# Fitting a nanobody to the helices of a hemerythrin-like protein

A helical surface that mixes hydrophobic and charged side chains poses a double problem: a binder must cover the greasy parts while leaving the polar groups with either water or a suitable partner. The target here, a hemerythrin-like domain-containing protein from Dechloromonas, presented such a surface to a nanobody (VHH). All structures and outcomes below were computed predictions, not laboratory measurements.

Target sequence: MFGQGGFGMHKNYDAVVWDPAMSVGQPRLDYDHKLFIGFFNEMMAHADADVHSEFISGFLDKFMRYVGAHFVEEERYMTDIAYPGAEEHRRLHNETVEQLTHIFELTILGEQRAVSMLVDFIVQGYEHHLLVEDRKLAEFVRLRSQPIRYA

Starting nanobody: QVQLQESGGGLVQAGGSLRLSCAASGSLSIFRYAGWYRQAPGKEREFVATISSDGDTDYADSVKGRFTISRDNAKNTVYLQMNSLKPEDTAVYYCAVGFFYGRGNLDRWQYWGQGTQVTVSS

This is the structural model for those sequences.
Amino acid sequence: MFGQGGFGMHKNYDAVVWDPAMSVGQPRLDYDHKLFIGFFNEMMAHADADVHSEFISGFLDKFMRYVGAHFVEEERYMTDIAYPGAEEHRRLHNETVEQLTHIFELTILGEQRAVSMLVDFIVQGYEHHLLVEDRKLAEFVRLRSQPIRYA
Amino acid sequence: QVQLQESGGGLVQAGGSLRLSCAASGSLSIFRYAGWYRQAPGKEREFVATISSDGDTDYADSVKGRFTISRDNAKNTVYLQMNSLKPEDTAVYYCAVGFFYGRGNLDRWQYWGQGTQVTVSS
């Protein structure tokens, strides 16, 4: 049928498949969202992983690199286009970094609950950041470039 | 909690060199990034250099070619070699460590040192 089982996040966390309808009209953001979908699917496939496993340490290393790079580029972009929501969006990024840092520190301590917290973090990031916040940014860009209609 | 302590600052004549050290009280190796910032009187804290656990480096344009950042995980120490110093390099230098790449955003750094004064006389 349709490969959109991840939109609205079925509570069973079906694998998300990229659909052109997910595009926000900005190639760099779309590329980063495709990468995030990869992280989402990988984590959901290993939601029961042992906190001490090589999977968890390897996943967090890659995921934290991705998050840092994505936020730096998005913040530069928002500044370049004078996005009115840039300050609030940057604050949300800082809160996200704090949350992920806490989860990472728990994995260093061997706290198994860090794994379920990471799952929840990634689900929340998909539902809020990709589906809500980045769409607001993309809509601002689209409306700025909308042609003037002449009757 | 990790504590960072800088050392190696001081007074030096223009054209001279200094090597700053930043000793970490815990394992440095858990932090993917280490960096140096500086703050001159009346100015905002500004980026100087960063180094990743893989050894990748990045520098502010104003110090590129003159300063070298390095890290020694066995000694839990980050270094900043500063050559060809200029009066405009005068500042308090701070080291920082973190888990996320943080150039241009001070809030990305997890821990900061207390700072060490570098003064370059003309």

Numbering runs sequentially along each chain, without an antibody scheme. At the start, the binder's R32 (CDR1) and D54 (CDR2) formed salt bridges with target D61 and R65, respectively. From CDR3, F99, F100 and Y101 lay against largely hydrophobic surface, while D107 and R108 reached polar groups. Each trial was made from, and compared with, the best design so far, called the parent.

## 1. Y101Q

The binder with Y101Q was predicted to be comparable to the parent. Tyrosine and glutamine both rested against target V72, so this CDR3 contact apparently needed no aromatic ring. The parent stayed unchanged.

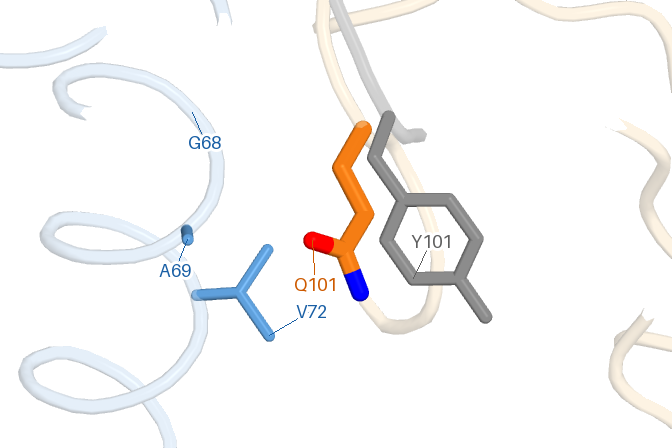
Y101Q near target G68, A69 and V72, with the old side chain gray, the new one orange and target residues blue. These views use one predicted model apiece and draw its polar contacts as dashes; the text follows the consensus of the predictions, so the two can differ.

## 2. Y101Q+R103G

The predicted effect of Y101Q+R103G on binding was favorable. Q101 preserved the contact with target V72. Nearby in CDR3, R103 had lacked a steady partner, and glycine only grazed that valine. Since Y101Q alone had been neutral, R103G probably made the difference, perhaps by freeing the backbone or removing an unhelpful charge. Both mutations were carried forward.

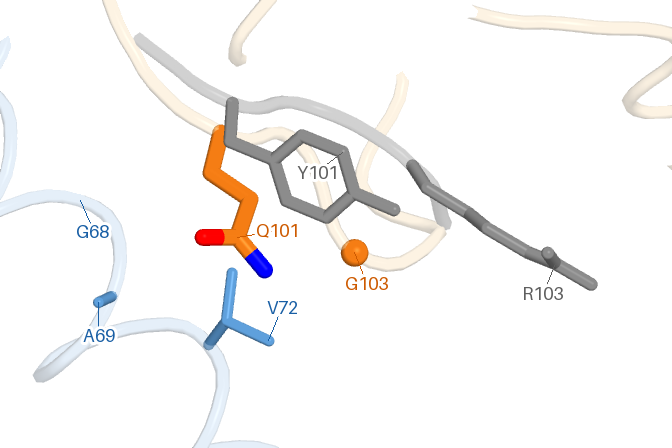
Y101Q+R103G beside target G68, A69 and V72.

## 3. G102T+R108P

Applied to the parent, G102T+R108P strongly disfavored predicted binding. In CDR3, G102 had merely brushed target V72, whereas R108 had formed a salt bridge with target E75, hydrogen-bonded to N94 and lain against V97. The variant could not be placed reliably. Losing arginine was a plausible cause, though this pair could not isolate it. Neither mutation was kept.

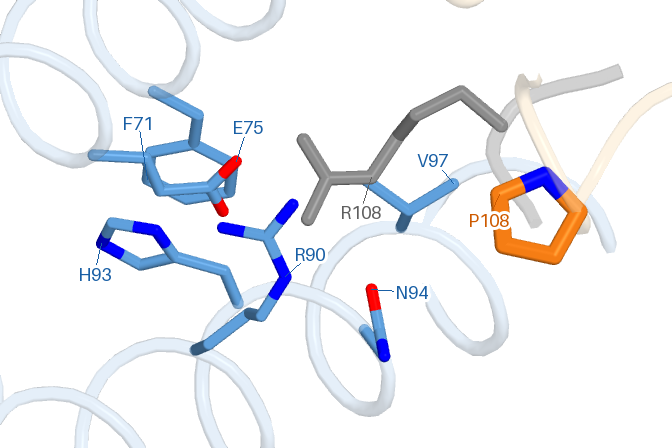
R108P laid onto the parent's pose, with target F71, E75, R90, H93, N94 and V97.

## 4. S53K

S53K was expected to improve binding. Neither serine nor lysine at this CDR2 position touched the target consistently, so the contacts did not explain the gain. The variant became the parent.

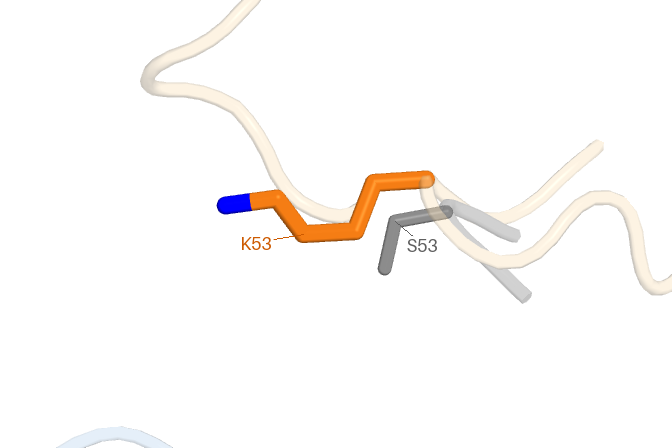
S53K, with no target residue close enough to draw.

## 5. R108P

With R108P, the binder's modelled hold loosened sharply. The parent's arginine had engaged target E75 and N94 while lying against F71 and V97; with proline, no dependable pose emerged. Proline has no charge, donates no hydrogen bond and constrains the backbone, any of which might have mattered. It was damaging even without G102T, and was discarded.

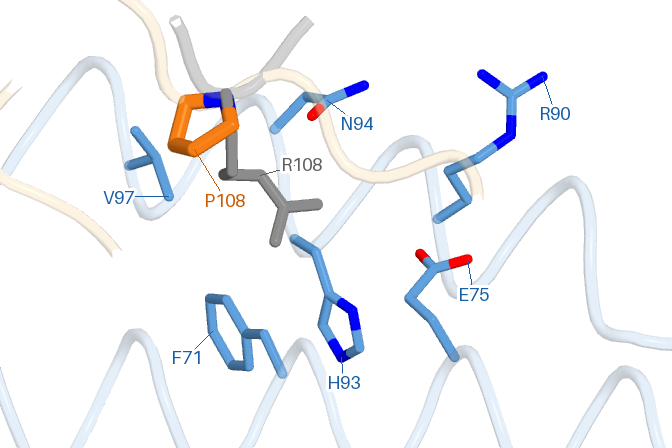
R108P among target F71, E75, R90, H93, N94 and V97.

## 6. R108E

The binder bearing R108E fell far below the parent in predicted binding. Its position on the target became uncertain. Glutamate would bring negative charge toward target E75 and could not donate a hydrogen bond to N94, suggesting that arginine's chemistry mattered beyond any backbone strain from proline. R108 stayed.

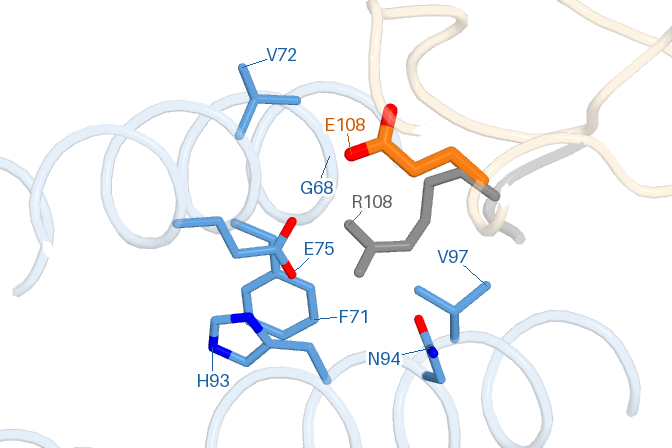
R108E laid onto the parent's pose, with target G68, F71, V72, E75, H93, N94 and V97.

## 7. G103K+L106K

The binder with G103K+L106K was predicted to be weaker than the parent. G103 had grazed target V72, while L106 and both new lysines had no persistent partner. Between them, binder N105 lost a hydrogen bond to target N94, hinting that CDR3 had shifted. This fitted a preference for glycine at 103, although L106K could equally have been responsible. The pair was dropped.

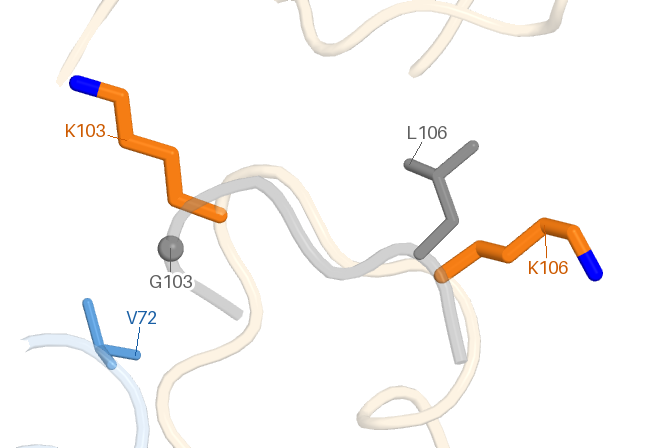
G103K+L106K near target V72.

## 8. F99I+F100Y

The computed effect of F99I+F100Y on binding was severely detrimental. In CDR3, F99 had covered target M64, T101 and F104, and isoleucine no longer reached T101. Binder F100 had nestled among target M64, V67, G68, V97 and L100. Tyrosine lost V67 but hydrogen-bonded to the target's T101 side chain and the backbone of V97 and T101.

Elsewhere, binder D107 lost its bond to target N94, and binder R108 its contact with target F71. The new hydrogen bonds apparently could not repay the disturbed fit, and the parent was retained.

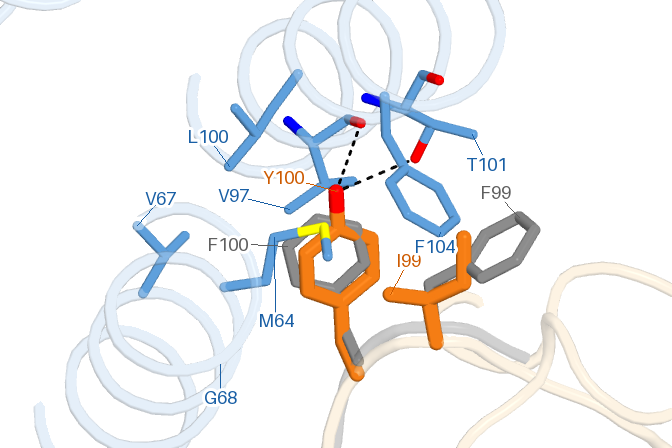
F99I+F100Y against target M64, V67, G68, V97, L100, T101 and F104.

## 9. I30H

Applied to the parent, I30H was neutral for predicted binding. In CDR1, isoleucine had touched target I108, and histidine reached target F104 as well. The cost of partly burying a more polar side chain may have offset that extra contact. The mutation was not adopted.

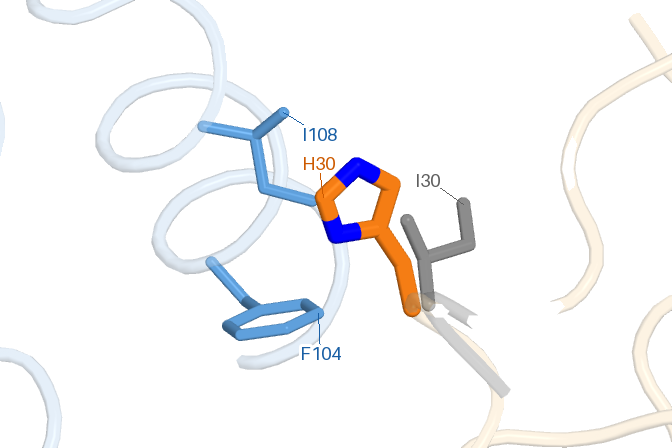
I30H beside target F104 and I108.

## 10. R32K+R108N

R32K+R108N was expected to weaken binding greatly. Binder R32 had paired with target D61 and leaned against the like-charged R65, while binder R108 had bridged to target E75. No convincing pose remained. Lysine preserved the CDR1 charge, but asparagine is short and neutral, making R108N the likelier, though unproven, cause. Both were rejected.

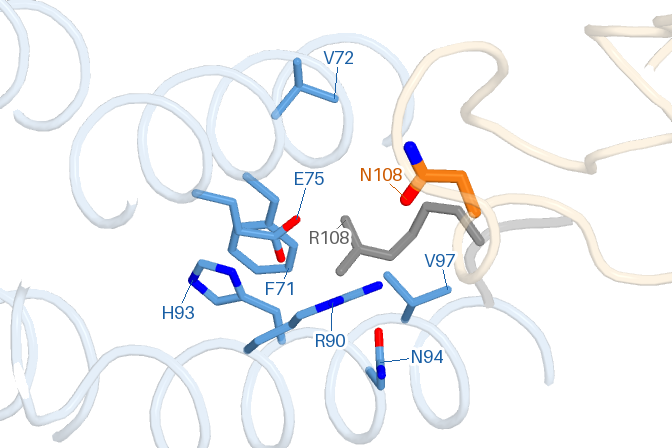
R108N laid onto the parent's pose, with target F71, V72, E75, R90, H93, N94 and V97.

## 11. D54Q+F100L

With D54Q+F100L, the predicted hold on the target became much looser. In this parent, D54 only skimmed target R65, and glutamine found no lasting contact. Leucine at binder position 100 kept target V67, G68 and V97 but lost M64 and L100. It probably underfilled the hydrophobic patch, although the CDR2 change may have contributed. The parent stood.

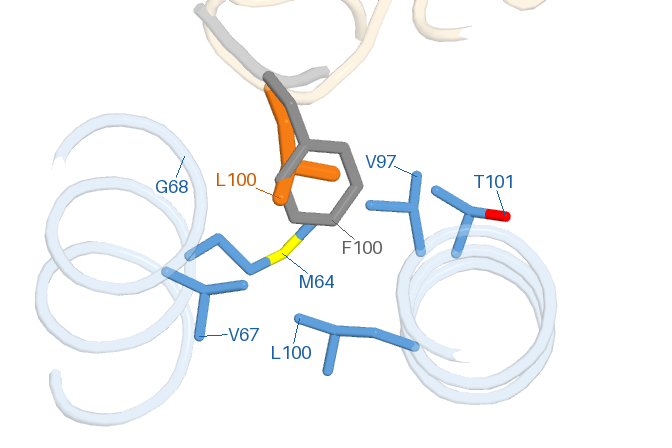
F100L among target M64, V67, G68, V97, L100 and T101.

## 12. Y33W+R108M

The binder bearing Y33W+R108M was predicted to underperform the parent by a wide margin. It adopted a different pose, in which CDR1 position 33 lost its faint contact with target R65. Methionine lay against target F104 instead of arginine's former partners, suggesting that a long side chain without charge could not preserve the orientation. Neither mutation was kept.

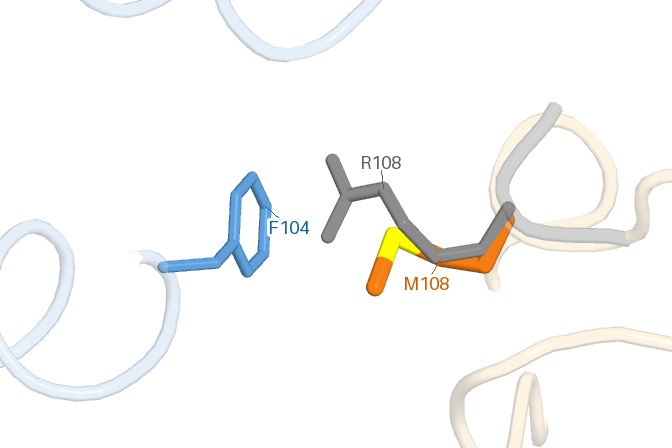
R108M near target F104, with the old binder laid onto the new pose.

## 13. F99Y+G102A

The binder with F99Y+G102A was predicted to be stronger than the parent. Y99 retained the ring's contacts with target M64, T101 and F104, and added packing and a hydrogen bond to E105. Binder A102, like glycine, only brushed target V72, while binder D107 lost its bond to target N94. A hydroxyl meeting a carboxylate offered a plausible explanation, but alanine might also have steadied CDR3. Both mutations entered the parent.

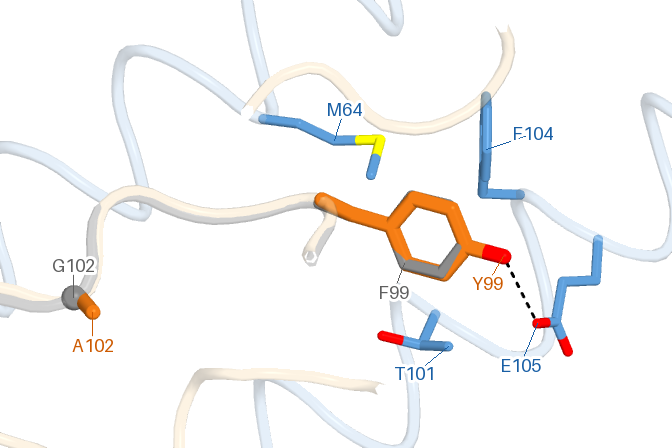
F99Y+G102A with target M64, T101, F104 and E105.

## 14. Y33W+Y111P

The modelled effect of Y33W+Y111P on binding was highly detrimental. Y33 in CDR1 and Y111 in CDR3 had only lightly touched target R65 and E105, respectively, yet the variant had no trustworthy placement. Such marginal contacts explained little; tryptophan's bulk or proline's rigidity may have distorted the loops. Both tyrosines stayed.

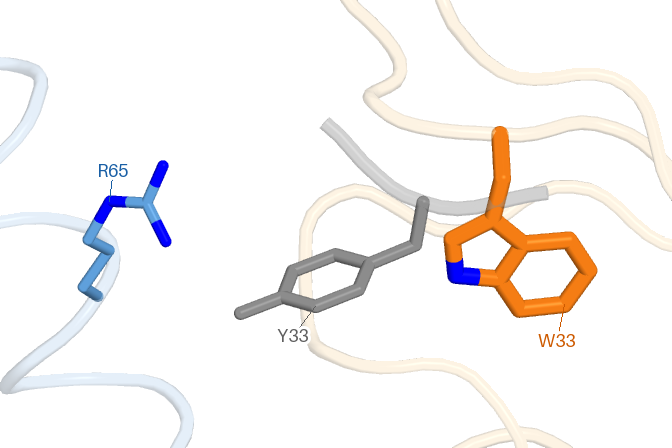
Y33W near target R65.

## 15. F100L+R108G

Applied to the parent, F100L+R108G heavily disfavored computed binding. CDR3 lost both the ring that spanned target M64 to L100 across the hydrophobic patch and the arginine that met target E75, N94 and V97. No reliable pose was found, consistent with earlier losses involving these positions. The pair was discarded.

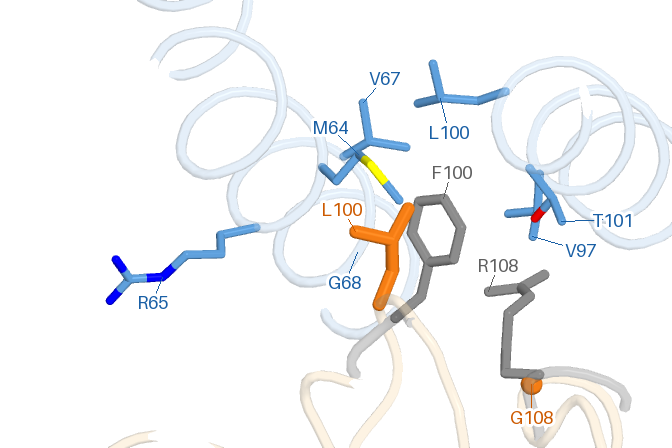
F100L+R108G laid onto the parent's pose, with target M64, R65, V67, G68, V97, L100 and T101.

## 16. D54L+Y99N

D54L+Y99N was expected to weaken binding. Leucine gave up the slight CDR2 contact with target R65. In CDR3, asparagine still touched target M64 and F104 but lost T101 and E105, including the hydrogen bond. It was probably too short to stand in for tyrosine, though its share of the loss was not isolated. The parent was retained.

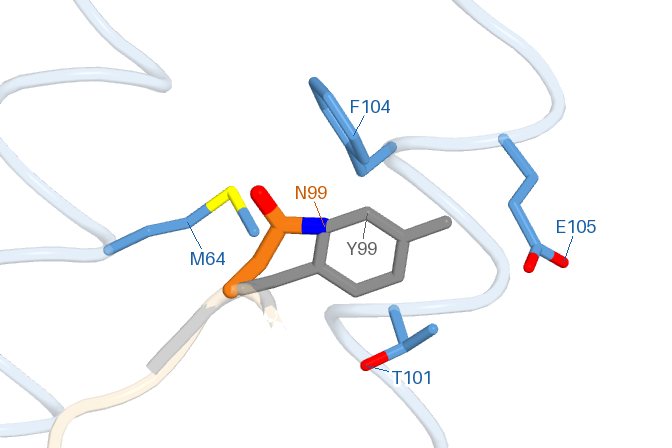
Y99N with target M64, T101, F104 and E105.

## What this target wants from a binder

The best design carried S53K+F99Y+Y101Q+G102A+R103G. Its interface was confidently modelled, and its predicted binding was far better than that of the start.

Final nanobody: QVQLQESGGGLVQAGGSLRLSCAASGSLSIFRYAGWYRQAPGKEREFVATISKDGDTDYADSVKGRFTISRDNAKNTVYLQMNSLKPEDTAVYYCAVGYFQAGGNLDRWQYWGQGTQVTVSS

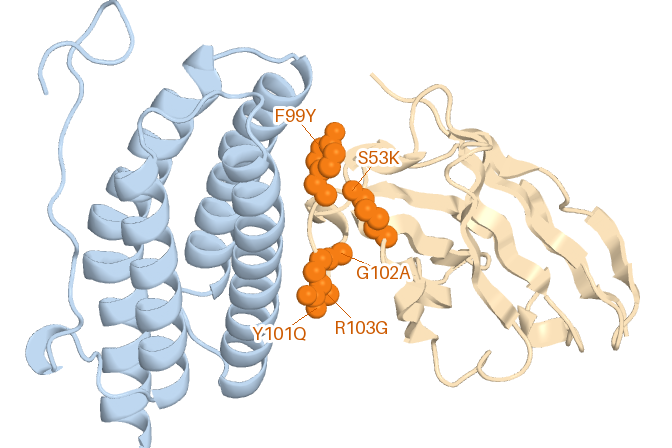
The final complex, with the target pale blue, the binder pale orange and side chains that differ from the start as orange spheres.

The predictions favored an interface carried mainly by CDR3. The clearest preference was for arginine at binder position 108, meeting target E75, N94 and V97. Paired mutations also pointed to phenylalanine at binder position 100, filling the patch around target M64, V67 and L100, and to tyrosine at 99, covering target F104 while bonding to E105. In support, binder R32 paired with target D61, and binder N105 bonded to target N94.

Elsewhere on the binder, position 101 accepted glutamine or tyrosine, and 30 accepted isoleucine or histidine. The favored designs had small residues at 102 and 103 and, for unexplained reasons, lysine at 53.

The predictions argued against replacing R108 and, less directly, against smaller side chains at 99 or 100, a hydroxyl at 100, and the pairs G103K+L106K and Y33W+Y111P. Added hydrogen bonds accompanied a gain where the aromatic packing survived, but not where it was disturbed.